# Tuning a minibinder against a Xanthomonas host attachment protein

The target is a host attachment protein from Xanthomonas, or possibly one domain of it, and the binder is a helical miniprotein of 65 residues.

Target sequence: MSKLPDNTLIVVADRTTARLFRVNLAGETALLEQTEVLNPTPIEGVEDGDRPMTMDEAGFVRQIAERLYQDALRGQVEHLMLVADPHTLGQLRPLLHKEVQKRVVAELAKNHANSSRDDLEKLLVS

Starting binder: QSYLDAFELEQVEYLRTKIREEGLDPSSVDAEDLYNEYESLMDEGEIILIAEFKKRLMDFVKQNA

Computed backbone of the complex, before any changes:
């Protein structure tokens, strides 16, 4: 039985990637639908080769926080779960606007950035 | 004098804000003790429901005031 509300937005992140999932409760199971992947934004004007440089890890954590704030303002987030290693979580929390903080119902201080959707679903039901 | 770095002190201020929201005085607990209790919770690797986290934090402050 999942302890999370239906339609909870789950953010699974490290300092370079964030995967966003919605919880669909189906009886006693929780199924996850991946809705988006966030990646660091390229830095303009810094490259002289084939590859643009991207924002640093601190800037990416701020990008995540800003996106969640915009989603909350648009009424797209009612319940939020944060999944990231303790250092990433610690960087993210002070950047979250109060409107986002109010919606956080759960945290998991563990790096699951590379965990499969099936593994993540097992965490929620076991 | 705290020996926590700037990142750790930011986490302590987050915790102090949560303690004040519940009507308790966070100054009754050293910053290092508060951070260590927080870090212990994170090391458990369990899903932390925020309501349960707040209760544990309040109990810790009451025991160490």
């Amino acid at each position: 039985m999942s302890k999370l509300p239906d339609n909870t937005l789950i953010v699974v992140a490290d300092r370079t990637t964030a995967r966003l999932f919605r919880v669909n409760l189906a009886g006693e199971t929780a199924l996850l639908e991946q809705t988006e992947v966030l990646n660091p934004t390229p830095i303009e004007g810094v490259e002289d080769g084939d590859r643009p440089m991207t924002m640093d890890e601190a800037g990416f954590v701020r990008q995540i926080a800003e996106r969640l704030y915009q989603d909350a303002l648009r009424g797209q987030v009612e319940h939020l779960m944060l999944v990231a290693d303790p250092h990433t979580l610690g960087q993210l929390r002070p950047l979250l606007h109060k409107e986002v903080q109010k919606r956080v119902v759960a945290e998991l201080a563990k790096n699951h950035a590379n965990s499969s959707r099936d593994d993540l679903e097992k965490l929620l039901v076991s | 004098q705290s020996y926590l770095d700037a990142f750790e002190l930011e986490q302590v201020e987050y915790l102090r804000t949560k303690i004040r929201e519940e009507g308790l005085d966070p100054s009754s607990v050293d910053a290092e003790d508060l951070y260590n209790e927080y870090e212990s919770l994170m090391d458990e690797g369990e899903i932390i429901l925020i309501a349960e986290f707040k209760k544990r934090l309040m109990d810790f402050v009451k025991q160490n005031a």

All structures and binding effects described here are computed, and none has been checked by experiment.

The binder's first helix lies against a target helix. Phe7 packs on the target's His87, Gly90 and Gln91, Gln11 hydrogen-bonds to the backbone of Gly90, and Tyr14 rests on Arg93. From the binder's second helix, Tyr38 also meets target Arg93, while Met42 touches target Ala109.

The binder's next loop and the start of its third helix follow a target strand. Ile47 packs on the target's Met81 and Leu108, and Ile48 and Ile50 form backbone-to-backbone hydrogen bonds with the target's Glu107 and Val105, respectively.

Each variant is compared with its parent, the best design up to that point.

## 1. E46L

Glu46, in the binder's loop, only grazes the target's Glu107 and Leu108. The swap replaces its charged side chain with a hydrophobic one.

The modelled interface deteriorates, and the parent stays. The variant has no reliable placement on the target, so the cause is uncertain. This lightly engaged position may be better suited to a side chain that is comfortable in water.

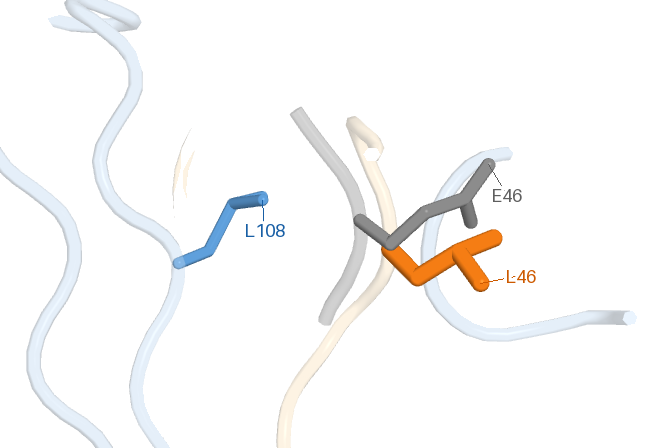
The E46L swap near target Leu108, with the old side chain in gray, the new one in orange and target residues in blue. The close-ups each come from a single predicted structure, whose polar contacts are dashed; the text follows the consensus of the predictions, so the two can differ.

## 2. Q11A and M42D

Binder Gln11 packs on target Gly90 and hydrogen-bonds to its backbone, while Met42 lies against target Ala109.

Together the swaps are predicted to destabilize the complex severely, and both are dropped. No dependable pose emerges. Alanine cannot make glutamine's side-chain hydrogen bond, and aspartate puts a charge where a nonpolar contact was, so either could be responsible.

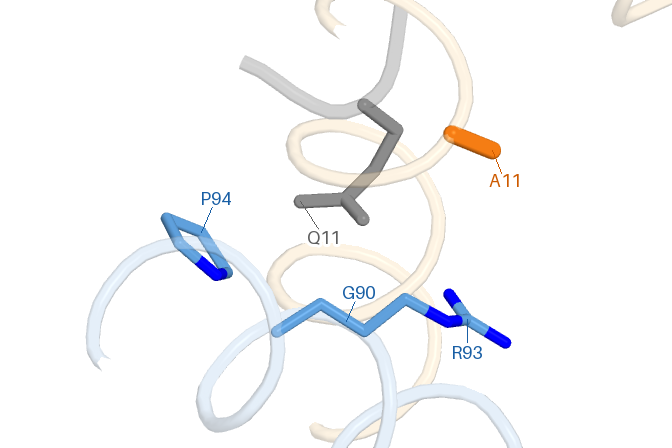
Q11A with target Gly90, Arg93 and Pro94, shown with the variant laid onto the parent's pose.

## 3. F7Y

Phe7, on the binder's first helix, packs on the target's His87, Gly90 and Gln91. Tyrosine adds a hydroxyl to the ring.

The modelled interface improves, and this variant becomes the parent. Tyr7 still packs on His87 and Gly90, though no longer on Gln91, and hydrogen-bonds to the backbone of target Pro86. Glycine leaves the target's main chain accessible, which probably suits a flat ring with a polar tip.

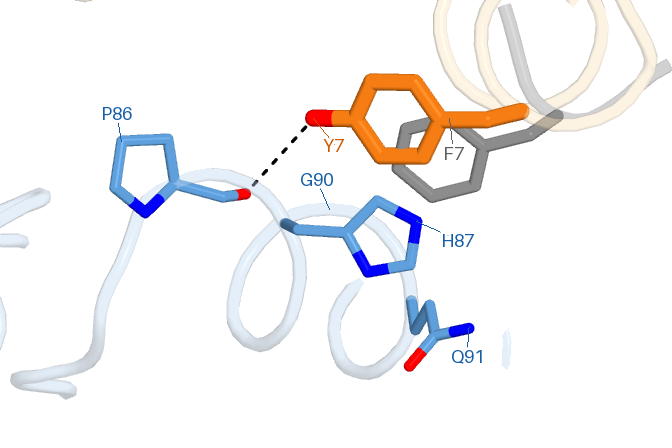
F7Y beside the target's Pro86, His87, Gly90 and Gln91.

## 4. L49P

Binder Leu49 sits between the two residues that pair with the target strand, and it just brushes the target's Lys3, Val105 and Ala106.

Proline here is predicted to destabilize the complex, so leucine stays. The model cannot place the variant with confidence. Proline restricts the backbone, which might disturb the neighbouring hydrogen bonds in this parent.

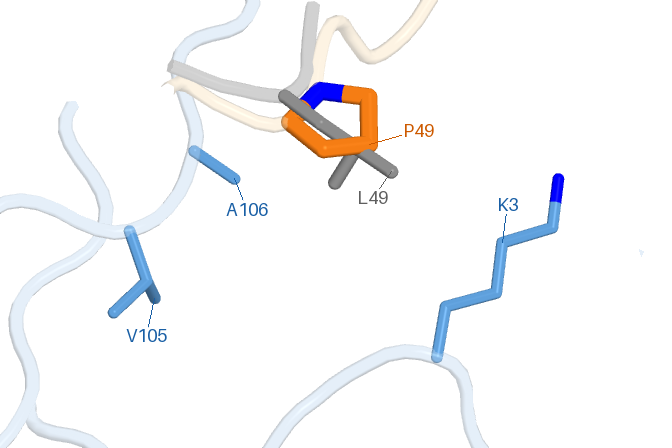
L49P near the target's Lys3, Val105 and Ala106.

## 5. E21Q

Glu21, on the binder's first helix, makes marginal contact with target Lys98. Glutamine is similar in size but uncharged.

With this swap the modelled interface deteriorates, and it is set aside. Gln21 has no lasting contact with the target. The glutamate may offer a loose attraction to the lysine, since opposite charges can interact without close packing.

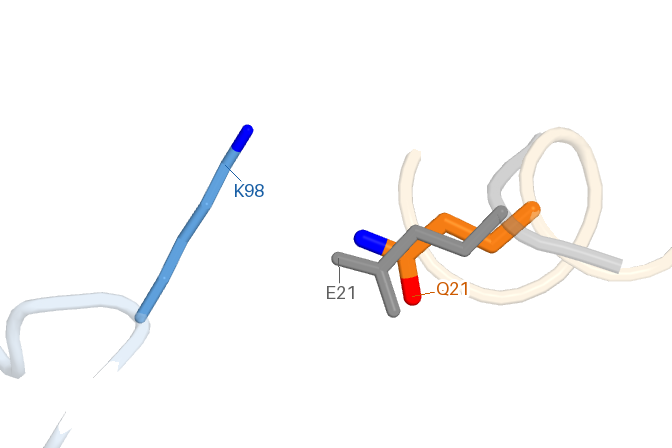
E21Q and the target's Lys98.

## 6. Q11R and E39N

In the current parent, Gln11 packs on target Gly90 and hydrogen-bonds to both its backbone and target Arg93. Glu39, on the binder's second helix, has no consistent partner on the target.

The pair is predicted to stabilize the complex, and both swaps are carried forward. Arg11 hydrogen-bonds to the backbone of target Pro86, while Tyr7 loses its own bond there and its packing on Gly90. Asn39 makes no stable contact. Arginine's long reach toward a backbone carbonyl is a plausible explanation, but this variant cannot separate the two swaps.

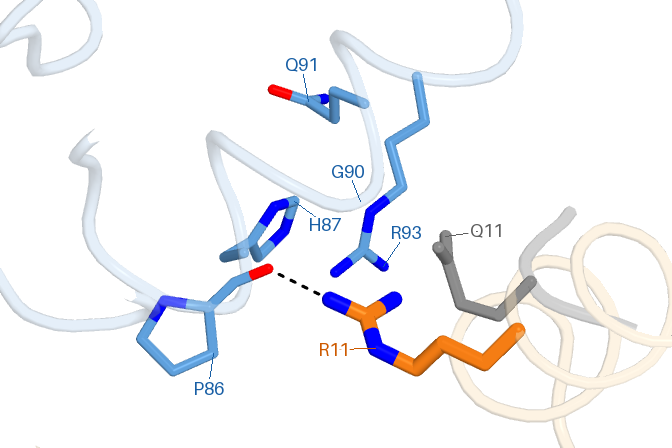
Q11R with the target's Pro86, His87, Gly90, Gln91 and Arg93.

## 7. R11H and I50L

Binder Arg11 bonds to the backbone of target Pro86. Ile50 packs along the target from Val104 to Glu107 and pairs its backbone with that of Val105.

The modelled interface deteriorates sharply, and the parent is unchanged. There is no trustworthy pose to inspect. Histidine lacks arginine's reach and leucine branches differently from isoleucine, so both ends of the interface may be affected.

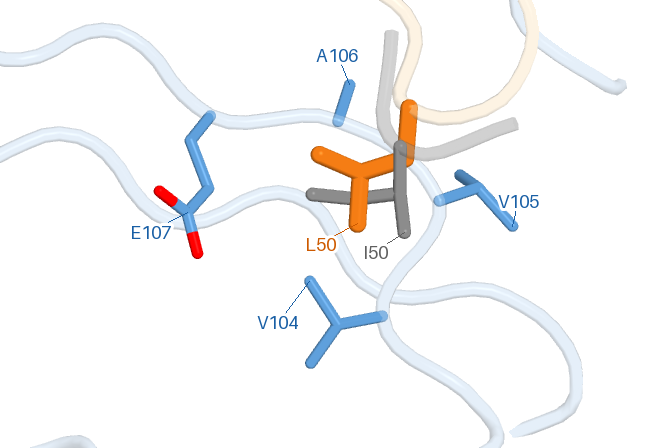
I50L beside the target's Val104, Val105, Ala106 and Glu107.

## 8. L49P

This swap is now made in the parent carrying Arg11 and Asn39. Binder Leu49 still only skims the target's Lys3, Val105 and Ala106.

The predicted destabilization is large, and the variant is discarded. Again no convincing pose is found. The slight contacts of leucine hardly account for this, which suggests an effect on the loop's shape in this background.

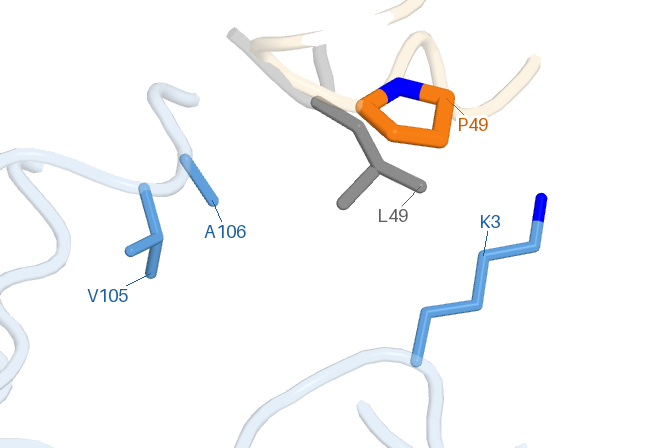
L49P with target Lys3, Val105 and Ala106, shown with the variant laid onto the parent's pose.

## 9. Y38D and L49P

Tyr38, on the binder's second helix, packs on target Arg93 and hydrogen-bonds to it. Leu49 has the same glancing contacts with the target's Lys3, Val105 and Ala106.

The modelled interface improves greatly, and the double variant becomes the parent. Asp38 forms a salt bridge with Arg93, while Pro49 lightly touches Val105 and Ala106. Binder Tyr7 now bonds to the backbone of target His87 and regains packing on Gly90 and Gln91. Arg11 gives up its bond to target Pro86, and Ile50 its packing on target Ala106.

Because L49P alone fares badly in the same parent, the salt bridge is the likeliest source of the gain. Y38D is not tested alone, however, so proline could be helping in its presence or merely be tolerated.

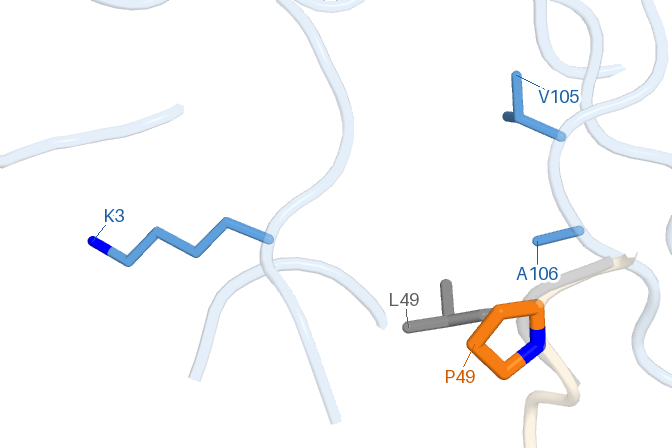
The L49P swap of this variant, beside the target's Lys3, Val105 and Ala106.

## 10. I50P

Ile50, at the start of the binder's third helix, packs on the target's Val104, Val105 and Glu107 and shares a backbone hydrogen bond with Val105.

This swap is predicted to destabilize the complex heavily and is not kept. Pro50 touches only Val104, and the hydrogen bond is gone. Proline has no amide hydrogen to donate and cannot copy isoleucine's shape, which probably loosens the strand pairing.

The effects spread along the binder. Tyr7 leaves the target's His87 and Gly90 and touches Ala58, while Arg11 picks up target Gln91 and Met42 picks up target Glu107.

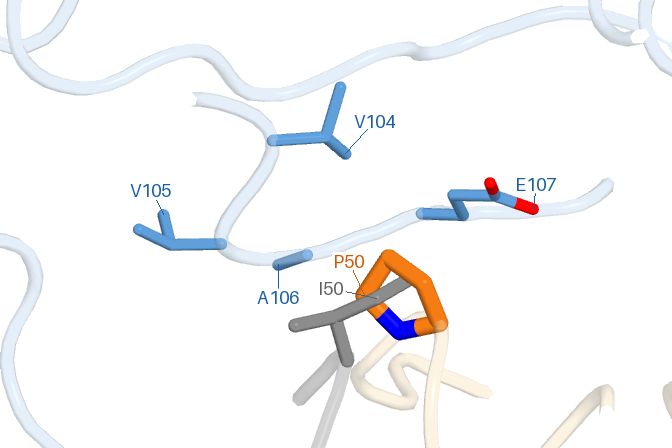
I50P against the target's Val104, Val105, Ala106 and Glu107.

## 11. P49Y and I50V

Binder Pro49 barely reaches the target's Val105 and Ala106, whereas Ile50 both packs on the strand and bonds to it. The swaps enlarge the first residue and trim the second.

A steep deterioration of the modelled interface follows, so the parent stands. The variant has no well-defined pose. Valine may fill the site less well, or tyrosine may reshape the loop, and their effects cannot be told apart.

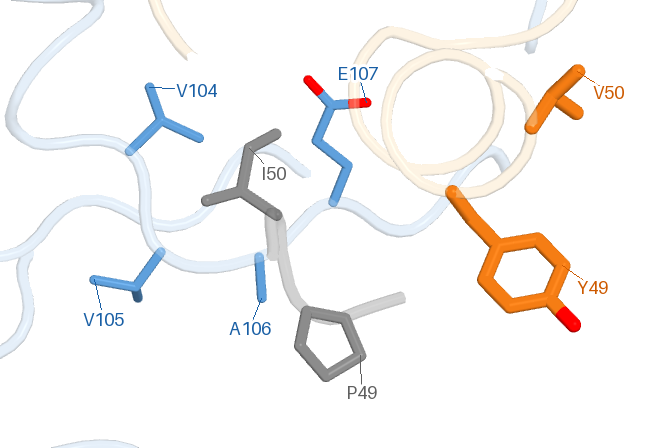
P49Y and I50V along target Val104 to Glu107, shown with the variant laid onto the parent's pose.

## 12. M42L and I48R

Binder Met42 now packs on the target's Pro86, Leu89 and Ala109. Ile48 pairs its backbone with that of target Glu107.

The combination is predicted to destabilize the complex greatly, and neither swap is retained. The model settles on no credible arrangement. Branched leucine may fit the nonpolar patch less well than flexible methionine. Arginine could in principle keep the backbone bond, but it may favor the extended conformation less than isoleucine does.

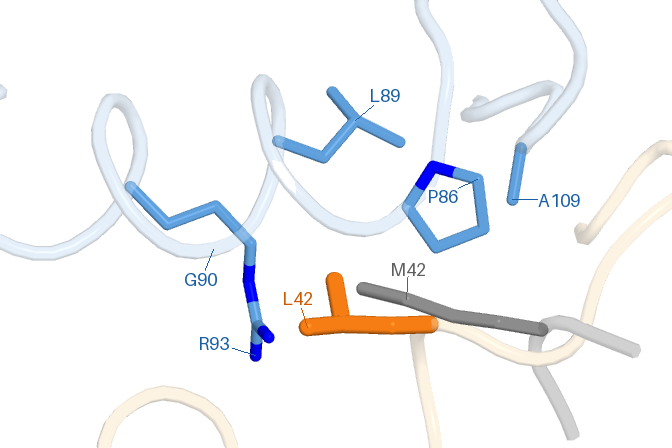
M42L among the target's Pro86, Leu89, Gly90, Arg93 and Ala109.

## 13. I50L

Here leucine is the only swap. It replaces the binder isoleucine that packs on the target's Val104, Val105 and Glu107 and bonds to the Val105 backbone.

The modelled interface deteriorates markedly, and Ile50 stays. Leu50 retains only the contact with Val104 and loses the backbone bond, even though it has an amide hydrogen. The two residues are isomers, so side-chain shape seems to be what holds the backbone in place. This swap may also have been enough to spoil variant 7.

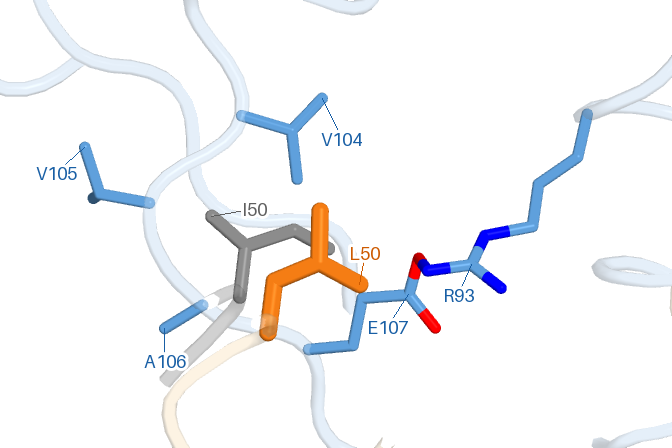
I50L with the target's Arg93, Val104, Val105, Ala106 and Glu107.

## 14. R11Q

Binder Arg11 now packs on target Gly90 and lies close to the like charge of target Arg93. The swap restores the starting glutamine.

The complex is predicted to be strongly destabilized, so arginine remains. Gln11 still packs on Gly90, but binder Tyr7 loses its hydrogen bond to target His87 and its packing on His87 and Gly90, touching Ala58 instead.

Removing an apparent repulsion might be expected to help, and the contacts at position 11 do not explain the loss. Arginine may help position the first helix and with it Tyr7.

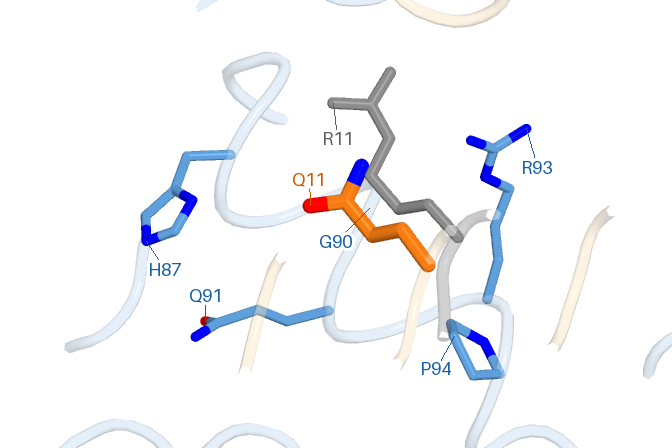
R11Q near the target's His87, Gly90, Gln91, Arg93 and Pro94.

## 15. Y7R and E10I

Binder Tyr7 packs on the target's His87, Gly90 and Gln91 and bonds to the His87 backbone. Glu10, a turn along the same helix, grazes target Pro94.

These swaps make the modelled interface deteriorate badly, and both are rejected. No pose can be assigned with confidence. Loss of the ring is the more obvious suspect given its contacts, although a hydrophobic residue at the rim could contribute.

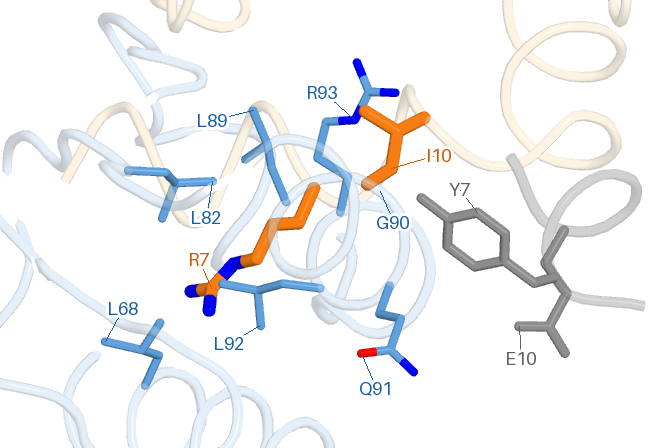
Y7R and E10I with target Leu68, Leu82 and Leu89 to Arg93, shown with the variant laid onto the parent's pose.

## 16. Y14F and I47V

Binder Tyr14 packs on the target's Arg93 and Pro94. Ile47 sits against the target's Met1, Met81, Leu108 and Leu124.

The modelled interface is essentially unchanged, and the parent is retained. Phe14 keeps the same partners, suggesting that the hydroxyl adds little. Val47 loses Leu124 but keeps the others, so this patch appears to accept a slightly smaller hydrophobic residue, at least alongside Phe14.

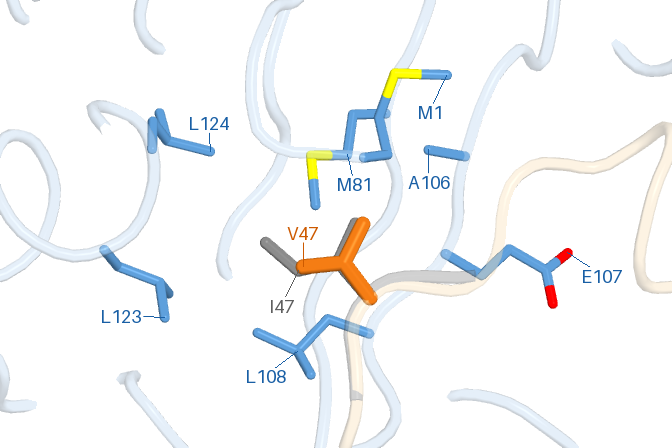
I47V with the target's Met1, Met81, Ala106, Glu107, Leu108, Leu123 and Leu124.

## The resulting design

The best design is variant 9, which carries F7Y, Q11R, Y38D, E39N and L49P.

Final binder: QSYLDAYELERVEYLRTKIREEGLDPSSVDAEDLYNEDNSLMDEGEIIPIAEFKKRLMDFVKQNA

Its interface is modelled with confidence and is greatly improved over the start. It also includes a hydrogen bond from binder Lys18 to target Gln101.

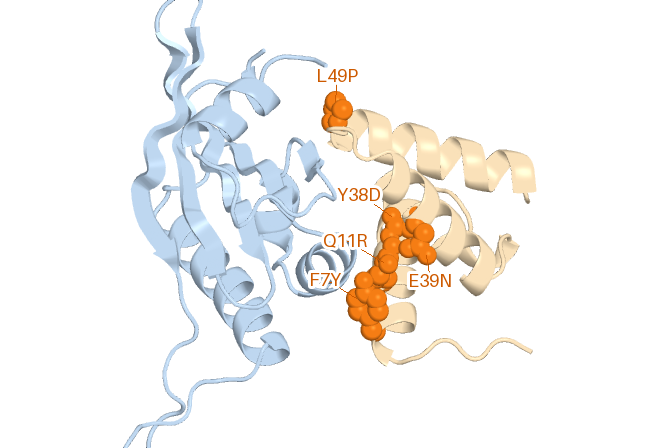
The final complex, with the target in pale blue, the binder in pale orange and the side chains that differ from the start as orange spheres.

## What this target wants from a binder

Against the target's helix, the predictions favor tyrosine at binder position 7, packing by Gly90 and bonding to the nearby backbone. They favor arginine at 11, despite the neighbouring positive charge, and aspartate at 38 to pair with target Arg93, though that evidence comes with Pro49. Either aromatic ring tried at 14 appears to serve.

Along the target's strand, they favor preserving the backbone bonds from binder positions 48 and 50, with isoleucine specifically at 50. Position 47 suits a branched hydrophobic residue. Met42 and Ile48 are safest kept, although they are only ever changed alongside other residues.

The predictions argue against leucine or proline at 50, glutamine at 11 once Asp38 and Pro49 are present, and proline at 49 without Asp38. They also favor keeping the glutamates at 21 and 46, where even slight contact with the target does not make a position free to change.